Biochemist: The target is ADP ribosylation factor like GTPase 16 from Myotis myotis: MGPIWPSYYGNCRSLLFMIDASNPTQLSAACAQLLGLLSAEPLAEAQVLILFNKTDLSCYMTVEEMKSLIRLPDIIACAKQNITVADISARTGTGLTQVLRWLQDTHGAG

The starting nanobody, numbered sequentially along its chain, is: QVQLVESGGGLVQAGGSLRLSCAASGSISKYLIIGWYRQAPGKQRELVAAIFIGGLLLYADSVKGRFTLSRDNAKNTVYLQMNSLKPEDTAVYYCNVQSYGSYWGQGTQVTVSS

Here is the predicted structure of the unmutated complex.
């Protein structure tokens, strides 16, 4: 099986990637998938939003520790894409103002 | 790959109502954000309403209290109920789904006469 999203290549002006901030055990797999997407040629000029979701749930690792562990600043600095990061809770609505702004900026700039 | 088809647009008097539908060719339950955007002539496309995967509903300030976004996952359809329509709501309305990438419908015209 090839990439998990070949059907999305033709519509890839924007890329939204969600990471479960309540479950650090999946972080390594999530990081590998993210790097694969950022390296995909059809996505090379996409506007990217990375979401750390479920920040309202308790966890033994903070979101800042997760970002450090995957070296997120280095990923952002080396990527061709313009990457925005938001820490959110889709359940409570925390952080979603930034997501709304990103959606408007990215999908409004036709 | 999903295809999106909008319907329900048309001409309506100010104060009237329309219900837009967006039929998807496949499952919509796994998209992270599903929503409606609109674009009036000469203006930038703007977000109208969106649903996050957890069910949270978000509305532009200009439509709060007048528009209601809903979905029917069994029918793979998203609805925008538009009440108390104003001439400034005149635009082409687009359905959008967002995950790793995004998909757009072709749009449906809504015209509100005074």
């Amino acid at each position: 099986m090839g990439p998990i999203w070949p059907s999305y290549y033709g519509n890839c002006r924007s890329l939204l990637f969600m990471i479960d901030a309540s479950n650090p055990t999946q972080l390594s797999a999530a990081c590998a998938q993210l790097l694969g997407l950022l390296s995909a040629e059809p996505l090379a000029e996409a506007q990217v939003l990375i979401l750390f979701n479920k920040t309202d749930l308790s966890c033994y690792m903070t979101v800042e520790e997760m970002k450090s562990l995957i070296r997120l600043p280095d990923i952002i600095a080396c990527a061709k894409q313009n990457i925005t990061v938001a820490d959110i809770s889709a359940r409570t609505g925390t952080g979603l103002t930034q997501v709304l702004r990103w959606l408007q900026d990215t999908h409004g700039a036709g | 790959q999903v295809q999106l088809v909008e319907s329900g647009g048309g001409l309506v008097q100010a104060g009237g109502s329309l219900r837009l539908s967006c039929a998807a060719s496949g499952s919509i339950s796994k998209y992270l954000i599903i929503g409606w955007y609109r674009q009036a002539p000469g203006k930038q496309r703007e977000l109208v309403a969106a649903i996050f995967i957890g069910g949270l509903l978000l509305y532009a300030d200009s439509v709060k209290g007048r528009f209601t976004l809903s979905r029917d996952n069994a029918k793979n359809t998203v609805y925008l109920q538009m009440n108390s329509l104003k001439p400034e709501d005149t635009a082409v309305y687009y359905c959008n789904v967002q995950s790793y990438g995004s998909y757009w419908g072709q749009g449906t015209q809504v015209t509100v006469s005074s």

Structural biologist: All the structures and binding outcomes we discuss are computed predictions, not measurements.

Biochemist: What do N96M and Y103W, in the binder's CDR3, do?

Structural biologist: Their predicted effect is positive, and both enter the parent sequence. Y103 lies against target Y8, while the larger W103 also covers Y9 and G10. Position 96 only grazes target H107 either way. The broader ring plausibly helps, though the substitutions are not separated.

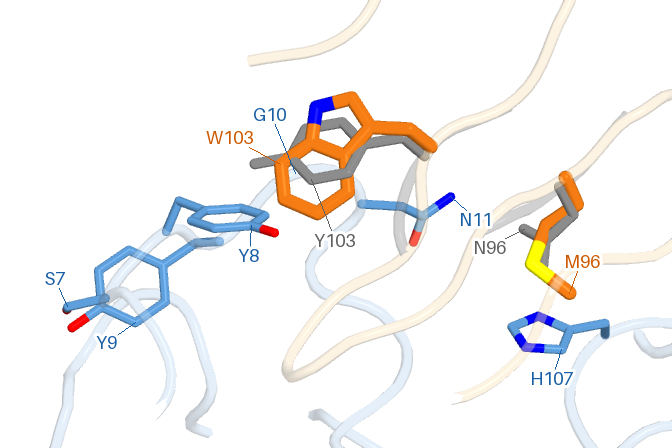
Y103W and N96M near target Y8, Y9, G10 and H107, with old side chains gray, new ones orange and target residues blue. In every panel, a dashed line is a polar contact in that particular model; the discussion ignores those that don't recur across predictions.

Biochemist: Next come F52I in CDR2 and S102K in CDR3.

Structural biologist: The predicted effect is strongly negative. In the parent, F52 rests on target L96 and S102 makes a backbone hydrogen bond with target N11. The variant has no reliable placement, so the cause is unclear.

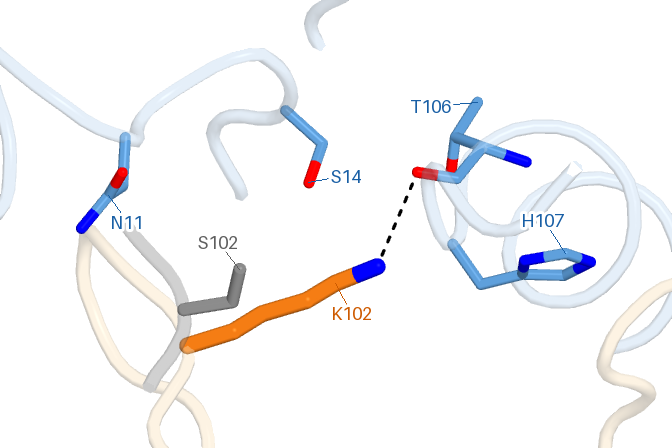
S102K beside target N11, S14 and H107.

Biochemist: And I33Y in CDR1 with L58W in CDR2?

Structural biologist: Strongly negative in the prediction. I33 touches target L16 and L103, and L58 touches target L96 and L100. Bulky rings may crowd these leucines, but the modelled complex is too uncertain to tell.

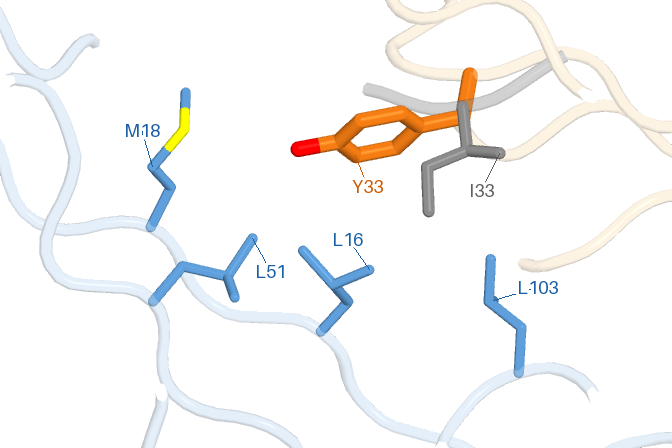
I33Y laid onto the earlier pose, near target L16, M18 and L103.

Biochemist: What about L56N in CDR2 and G101L in CDR3?

Structural biologist: The predicted effect is positive, and the parent sequence takes both. N56 keeps the leucine's contact with target L96 and adds a hydrogen bond to the target's A90 backbone, a natural partner for an amide. L101 reaches target C12, whereas glycine only skims that loop. Either could contribute.

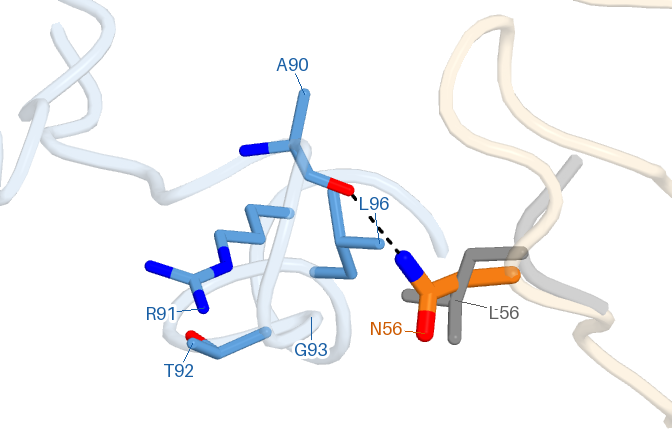
L56N beside target A90, R91 and L96.

Biochemist: How do L58K in CDR2 and Y100F in CDR3 fare?

Structural biologist: They have a large negative predicted effect. K58 still meets target L96 and L100, but brings charge to a nonpolar patch. F100 keeps the backbone bond to target L16, yet loses the tyrosine's hydrogen bond to Q33 and contact with F17. Both are plausible costs.

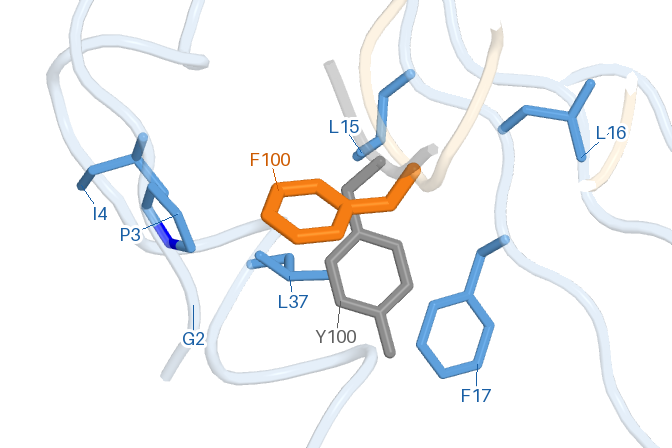
Y100F among target L15, L16, F17 and L37.

Biochemist: Then Y59A in CDR2 with W103L in CDR3?

Structural biologist: This round's predicted effect is negative. Position 59 hardly reaches the target in either form. W103 spans target S7 through G10, while L103 finds no stable contact, suggesting that leucine is too small to cover this stretch.

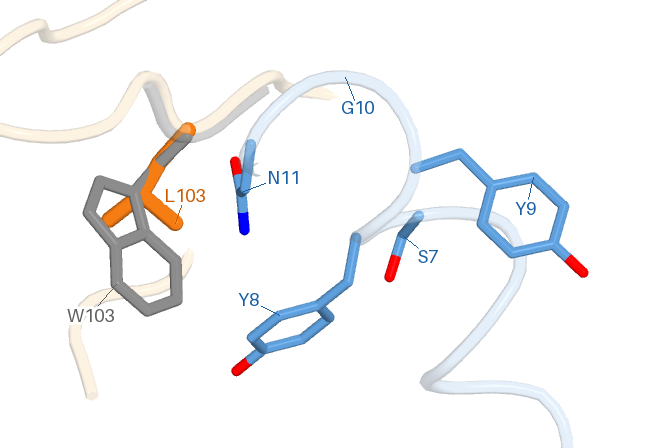
W103L alongside target S7 through N11.

Biochemist: Suppose L32W in CDR1 accompanies W103Y.

Structural biologist: The predicted effect is negative. W32 keeps the leucine's contacts with target L16 and M18 and adds F17. Y103, however, gives up target S7 through G10 and merely brushes P6, which may outweigh that addition.

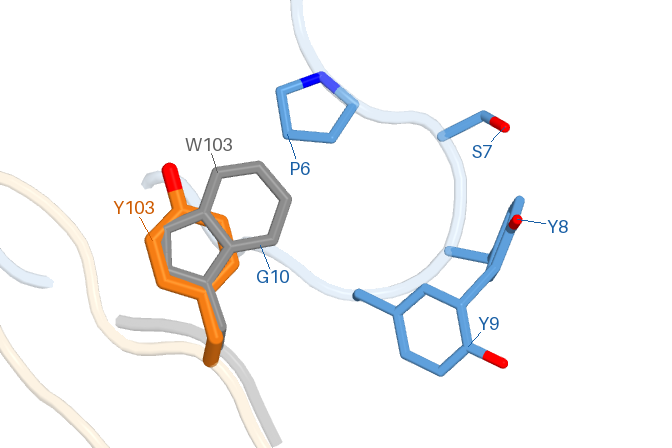
W103Y near target P6 through G10.

Biochemist: What happens with L101V and S102E in CDR3?

Structural biologist: The pair has a positive predicted effect and joins the parent sequence. V101 loses the firm contact with target C12. E102 keeps serine's backbone bond to target N11 and adds hydrogen bonds to H107 and to the side chain and backbone of S14. A long carboxylate suits those donors, so I suspect glutamate, although it is not tested alone.

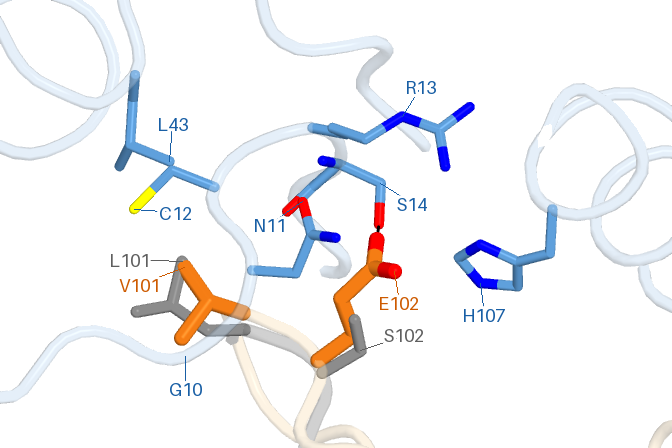
S102E and L101V near target N11, C12, S14 and H107.

Biochemist: And L32I in CDR1 with G54E in CDR2?

Structural biologist: The predicted effect is neutral, so the parent stays. I32 touches target L16 and M18 just as leucine does. Unlike glycine, E54 settles against target A90 and R91, bonding to the R91 backbone. Losses elsewhere, including binder F52's contact with target L51, may offset this.

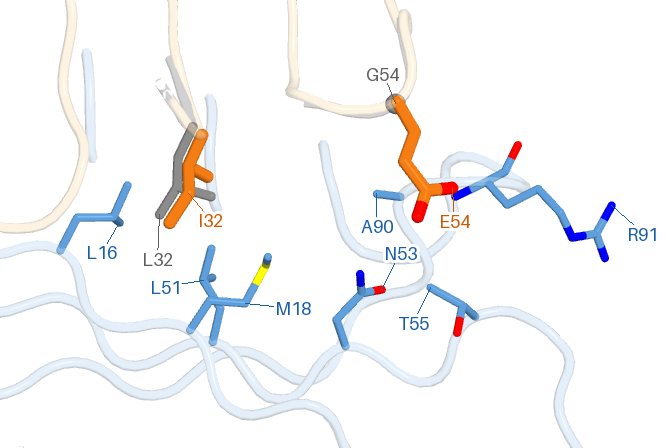
L32I and G54E near target L16, M18, A90 and R91.

Biochemist: What of I33W in CDR1 with N56S in CDR2?

Structural biologist: Their predicted effect is negative. The binder docks differently: position 33 leaves target L103 for L35, I70, R71 and I75, and position 56 trades target A90 and L96 for L35. Perhaps the original site cannot accommodate a large ring at 33.

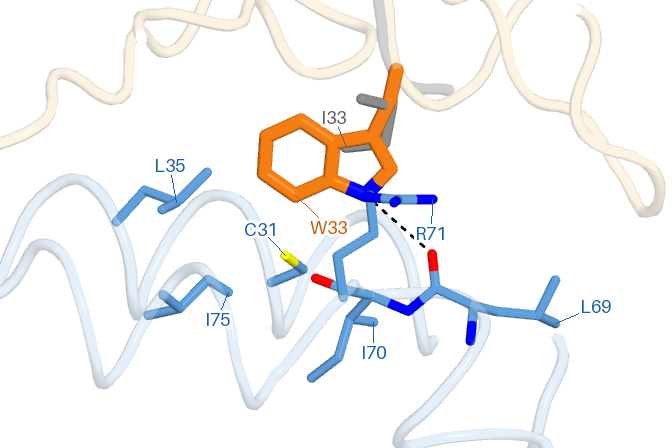
I33W near target L35, I70, R71 and I75, with the old binder laid onto the new pose.

Biochemist: In CDR3, how about Y100I and E102T?

Structural biologist: The prediction shows a strongly negative effect. I100 retains target L37 and the L16 backbone bond but loses F17 and Q33. T102 touches target H107 without any of glutamate's hydrogen bonds. Both side chains seem too short for the old partners.

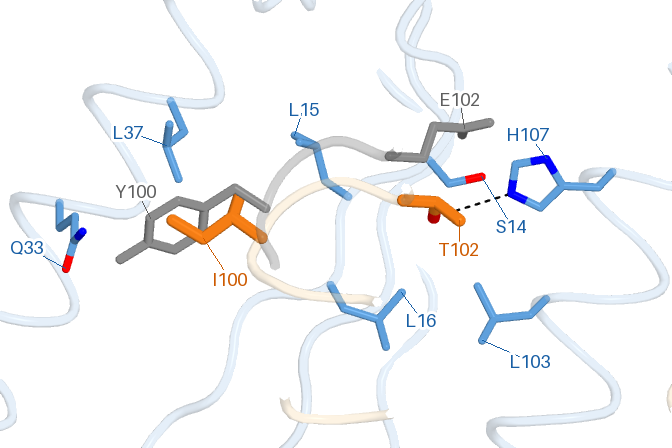
Y100I and E102T near target S14, L16, Q33, L37 and H107.

Biochemist: And histidines in CDR3, M96H and W103H?

Structural biologist: Here the predicted effect is sharply negative. Position 96 still only skims target H107, and position 103 moves from target G10 to Y8. Binder E102 loses target N11, and binder Q98 loses its bond to target H107, so the cost may come from disturbing the loop.

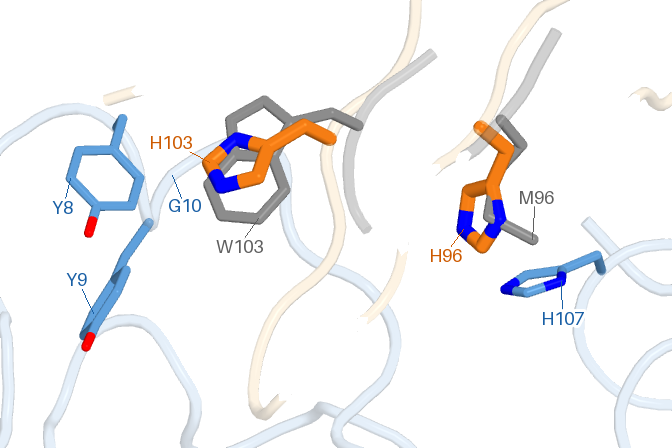
W103H and M96H near target Y8, G10 and H107.

Biochemist: What does Y100L do alongside E102S?

Structural biologist: Together they have a negative predicted effect. L100 keeps target F17, L37 and the L16 backbone bond, and adds L15, but cannot hydrogen bond to Q33. S102 loses glutamate's bonds to target N11, S14 and H107. Nonpolar contact apparently does not make up for these.

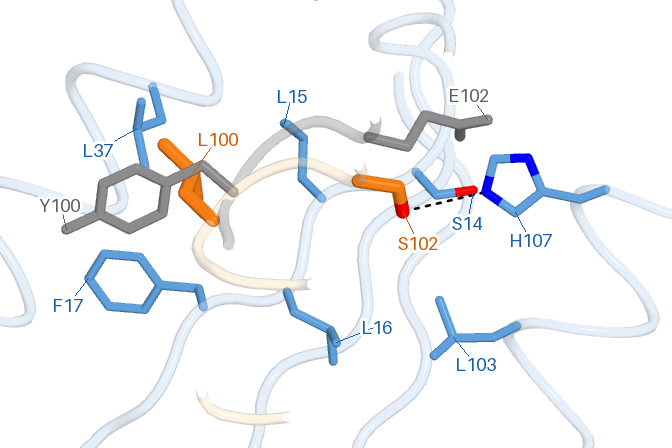
Y100L and E102S near target S14, L15, F17, L37 and H107.

Biochemist: And E102S with N56F in CDR2?

Structural biologist: The predicted effect is large and negative. F56 lies against target T92, G93 and L96 but lacks the bond to A90. Serine here does bond to target N11, S14 and H107, so missing bonds at 102 cannot be the whole explanation. Binder L32 and I33 also lose their target leucines, L16 and L103.

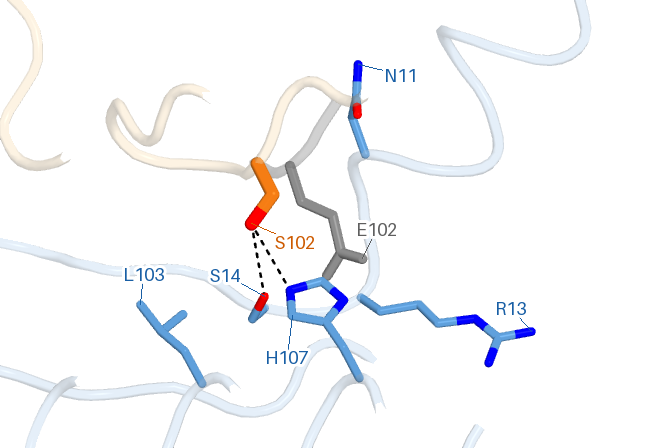
E102S beside target N11, S14 and H107.

Biochemist: What if E102S comes with L32Y in CDR1?

Structural biologist: A strongly negative effect is predicted. Y32 preserves the contacts with target L16 and M18, but the binder shifts and S102 has no consistent partner. Binder Y37 also leaves target H107. Either the bulkier ring or the missing glutamate could be responsible.

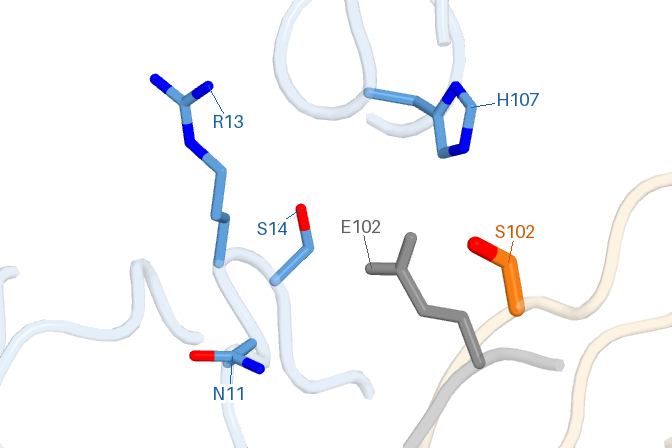
E102S near target N11, R13, S14 and H107.

Biochemist: Consider N56T in CDR2 with Y100K in CDR3.

Structural biologist: Their predicted effect is strongly negative. The binder relocates, with position 56 exchanging target A90 and L96 for L35, and K100 just grazing target L69. A charged lysine is probably a poor match for tyrosine's site by target F17 and L37.

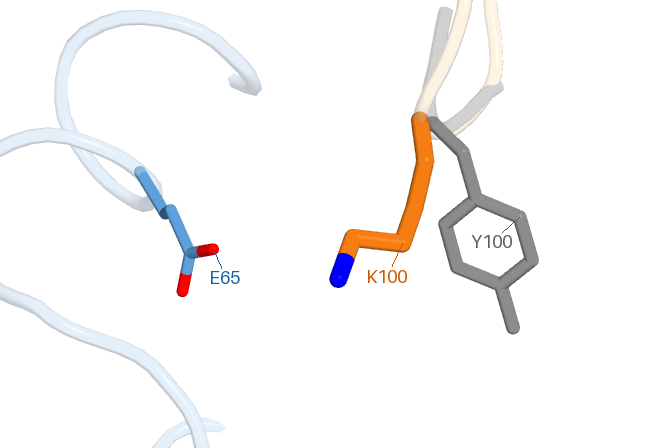
Y100K near target E65, with the old binder laid onto the new pose.

Biochemist: How about Y100R and W103F?

Structural biologist: Strongly negative is the predicted effect here too. In an altered pose, R100 abandons tyrosine's partners and only brushes target Y60 and L69, while F103 loses target G10 without a replacement. Charge at 100 may again be the trouble, though both positions change.

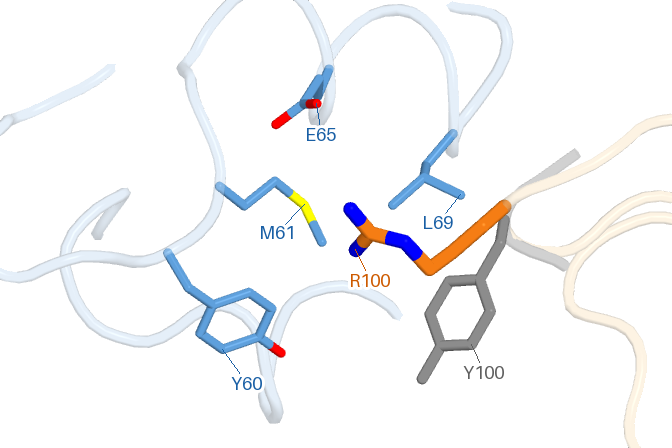
Y100R near target Y60, M61, E65 and L69, with the old binder laid onto the new pose.

Biochemist: And Y100N with its neighbor V101G?

Structural biologist: They carry a large negative predicted effect. The binder sits differently, and neither residue holds a lasting contact. Valine's contacts are light to begin with, so losing the ring against target F17 and L37 seems the likelier cost.

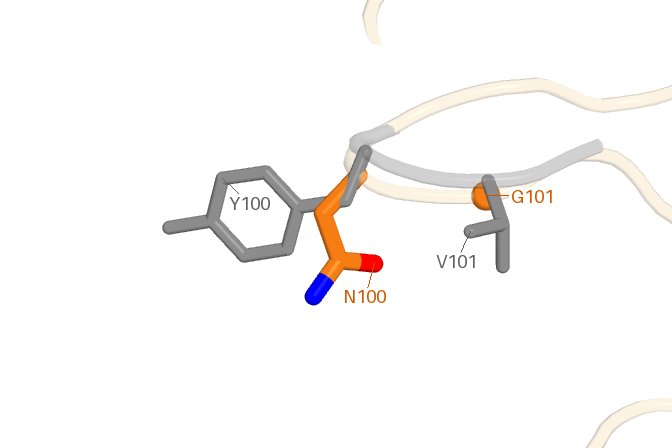
Y100N and V101G, with the old binder laid onto the new pose and no target residue close enough to draw.

Biochemist: What about V101H with W103H?

Structural biologist: The predicted effect is strongly negative. The pose changes, and neither histidine engages the target steadily, whereas V101 skirts the target's N11 loop and W103 touches G10. Those modest contacts do not explain so large a drop.

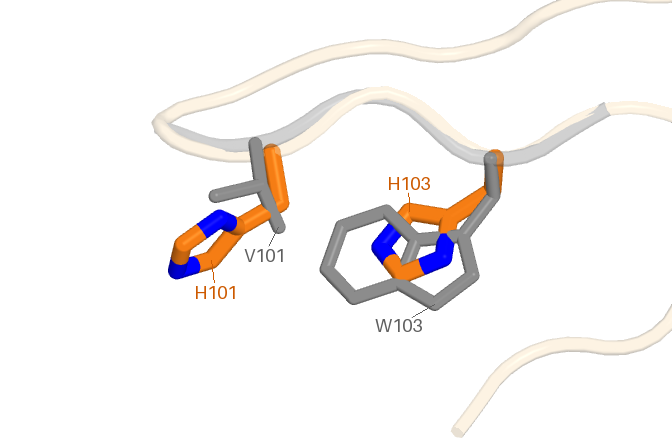
V101H and W103H, with the old binder laid onto the new pose and no target residue close enough to draw.

Biochemist: Which design comes out best overall?

Structural biologist: The one carrying L56N, N96M, G101V, S102E and Y103W. It is predicted to be far better than the start, with a confidently modelled interface.

Its sequence is: QVQLVESGGGLVQAGGSLRLSCAASGSISKYLIIGWYRQAPGKQRELVAAIFIGGNLLYADSVKGRFTLSRDNAKNTVYLQMNSLKPEDTAVYYCMVQSYVEWWGQGTQVTVSS

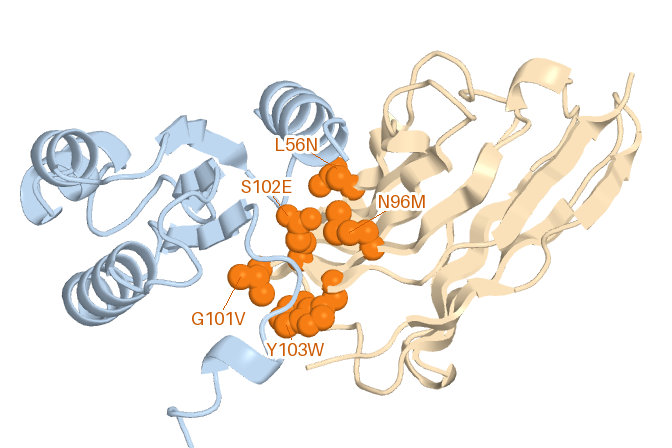
The whole final complex, with the target pale blue, the binder pale orange and side chains that differ from the start as orange spheres.

Biochemist: So what does this target want from a binder?

Structural biologist: The predictions favor a nonpolar core with well-placed hydrogen bonds around it. In CDR3, they favor tyrosine at 100, which pairs with the backbone of target L16, touches F17 and L37, and bonds to Q33. Glutamate at 102 joins binder Q98 in bonding to target S14 and H107. Tryptophan is preferred at 103, beside target G10.

In CDR1, they favor aliphatic residues at 32 and 33, against target L16, M18 and L103. In CDR2, F52 and L58 cover the patch around target L96, and asparagine at 56 reaches the A90 backbone. Framework residues Y37, R45, L47 and W104, never varied, hold the target helix from L100 to G108.

The predictions disfavor replacing binder Y100, especially with a charged or small polar residue, shortening E102 and shrinking W103. Large rings at 32, 33, 56 or 58, and lysine at 58, also appear only in poorer designs. Because every round pairs its substitutions, each preference for a single position remains an inference.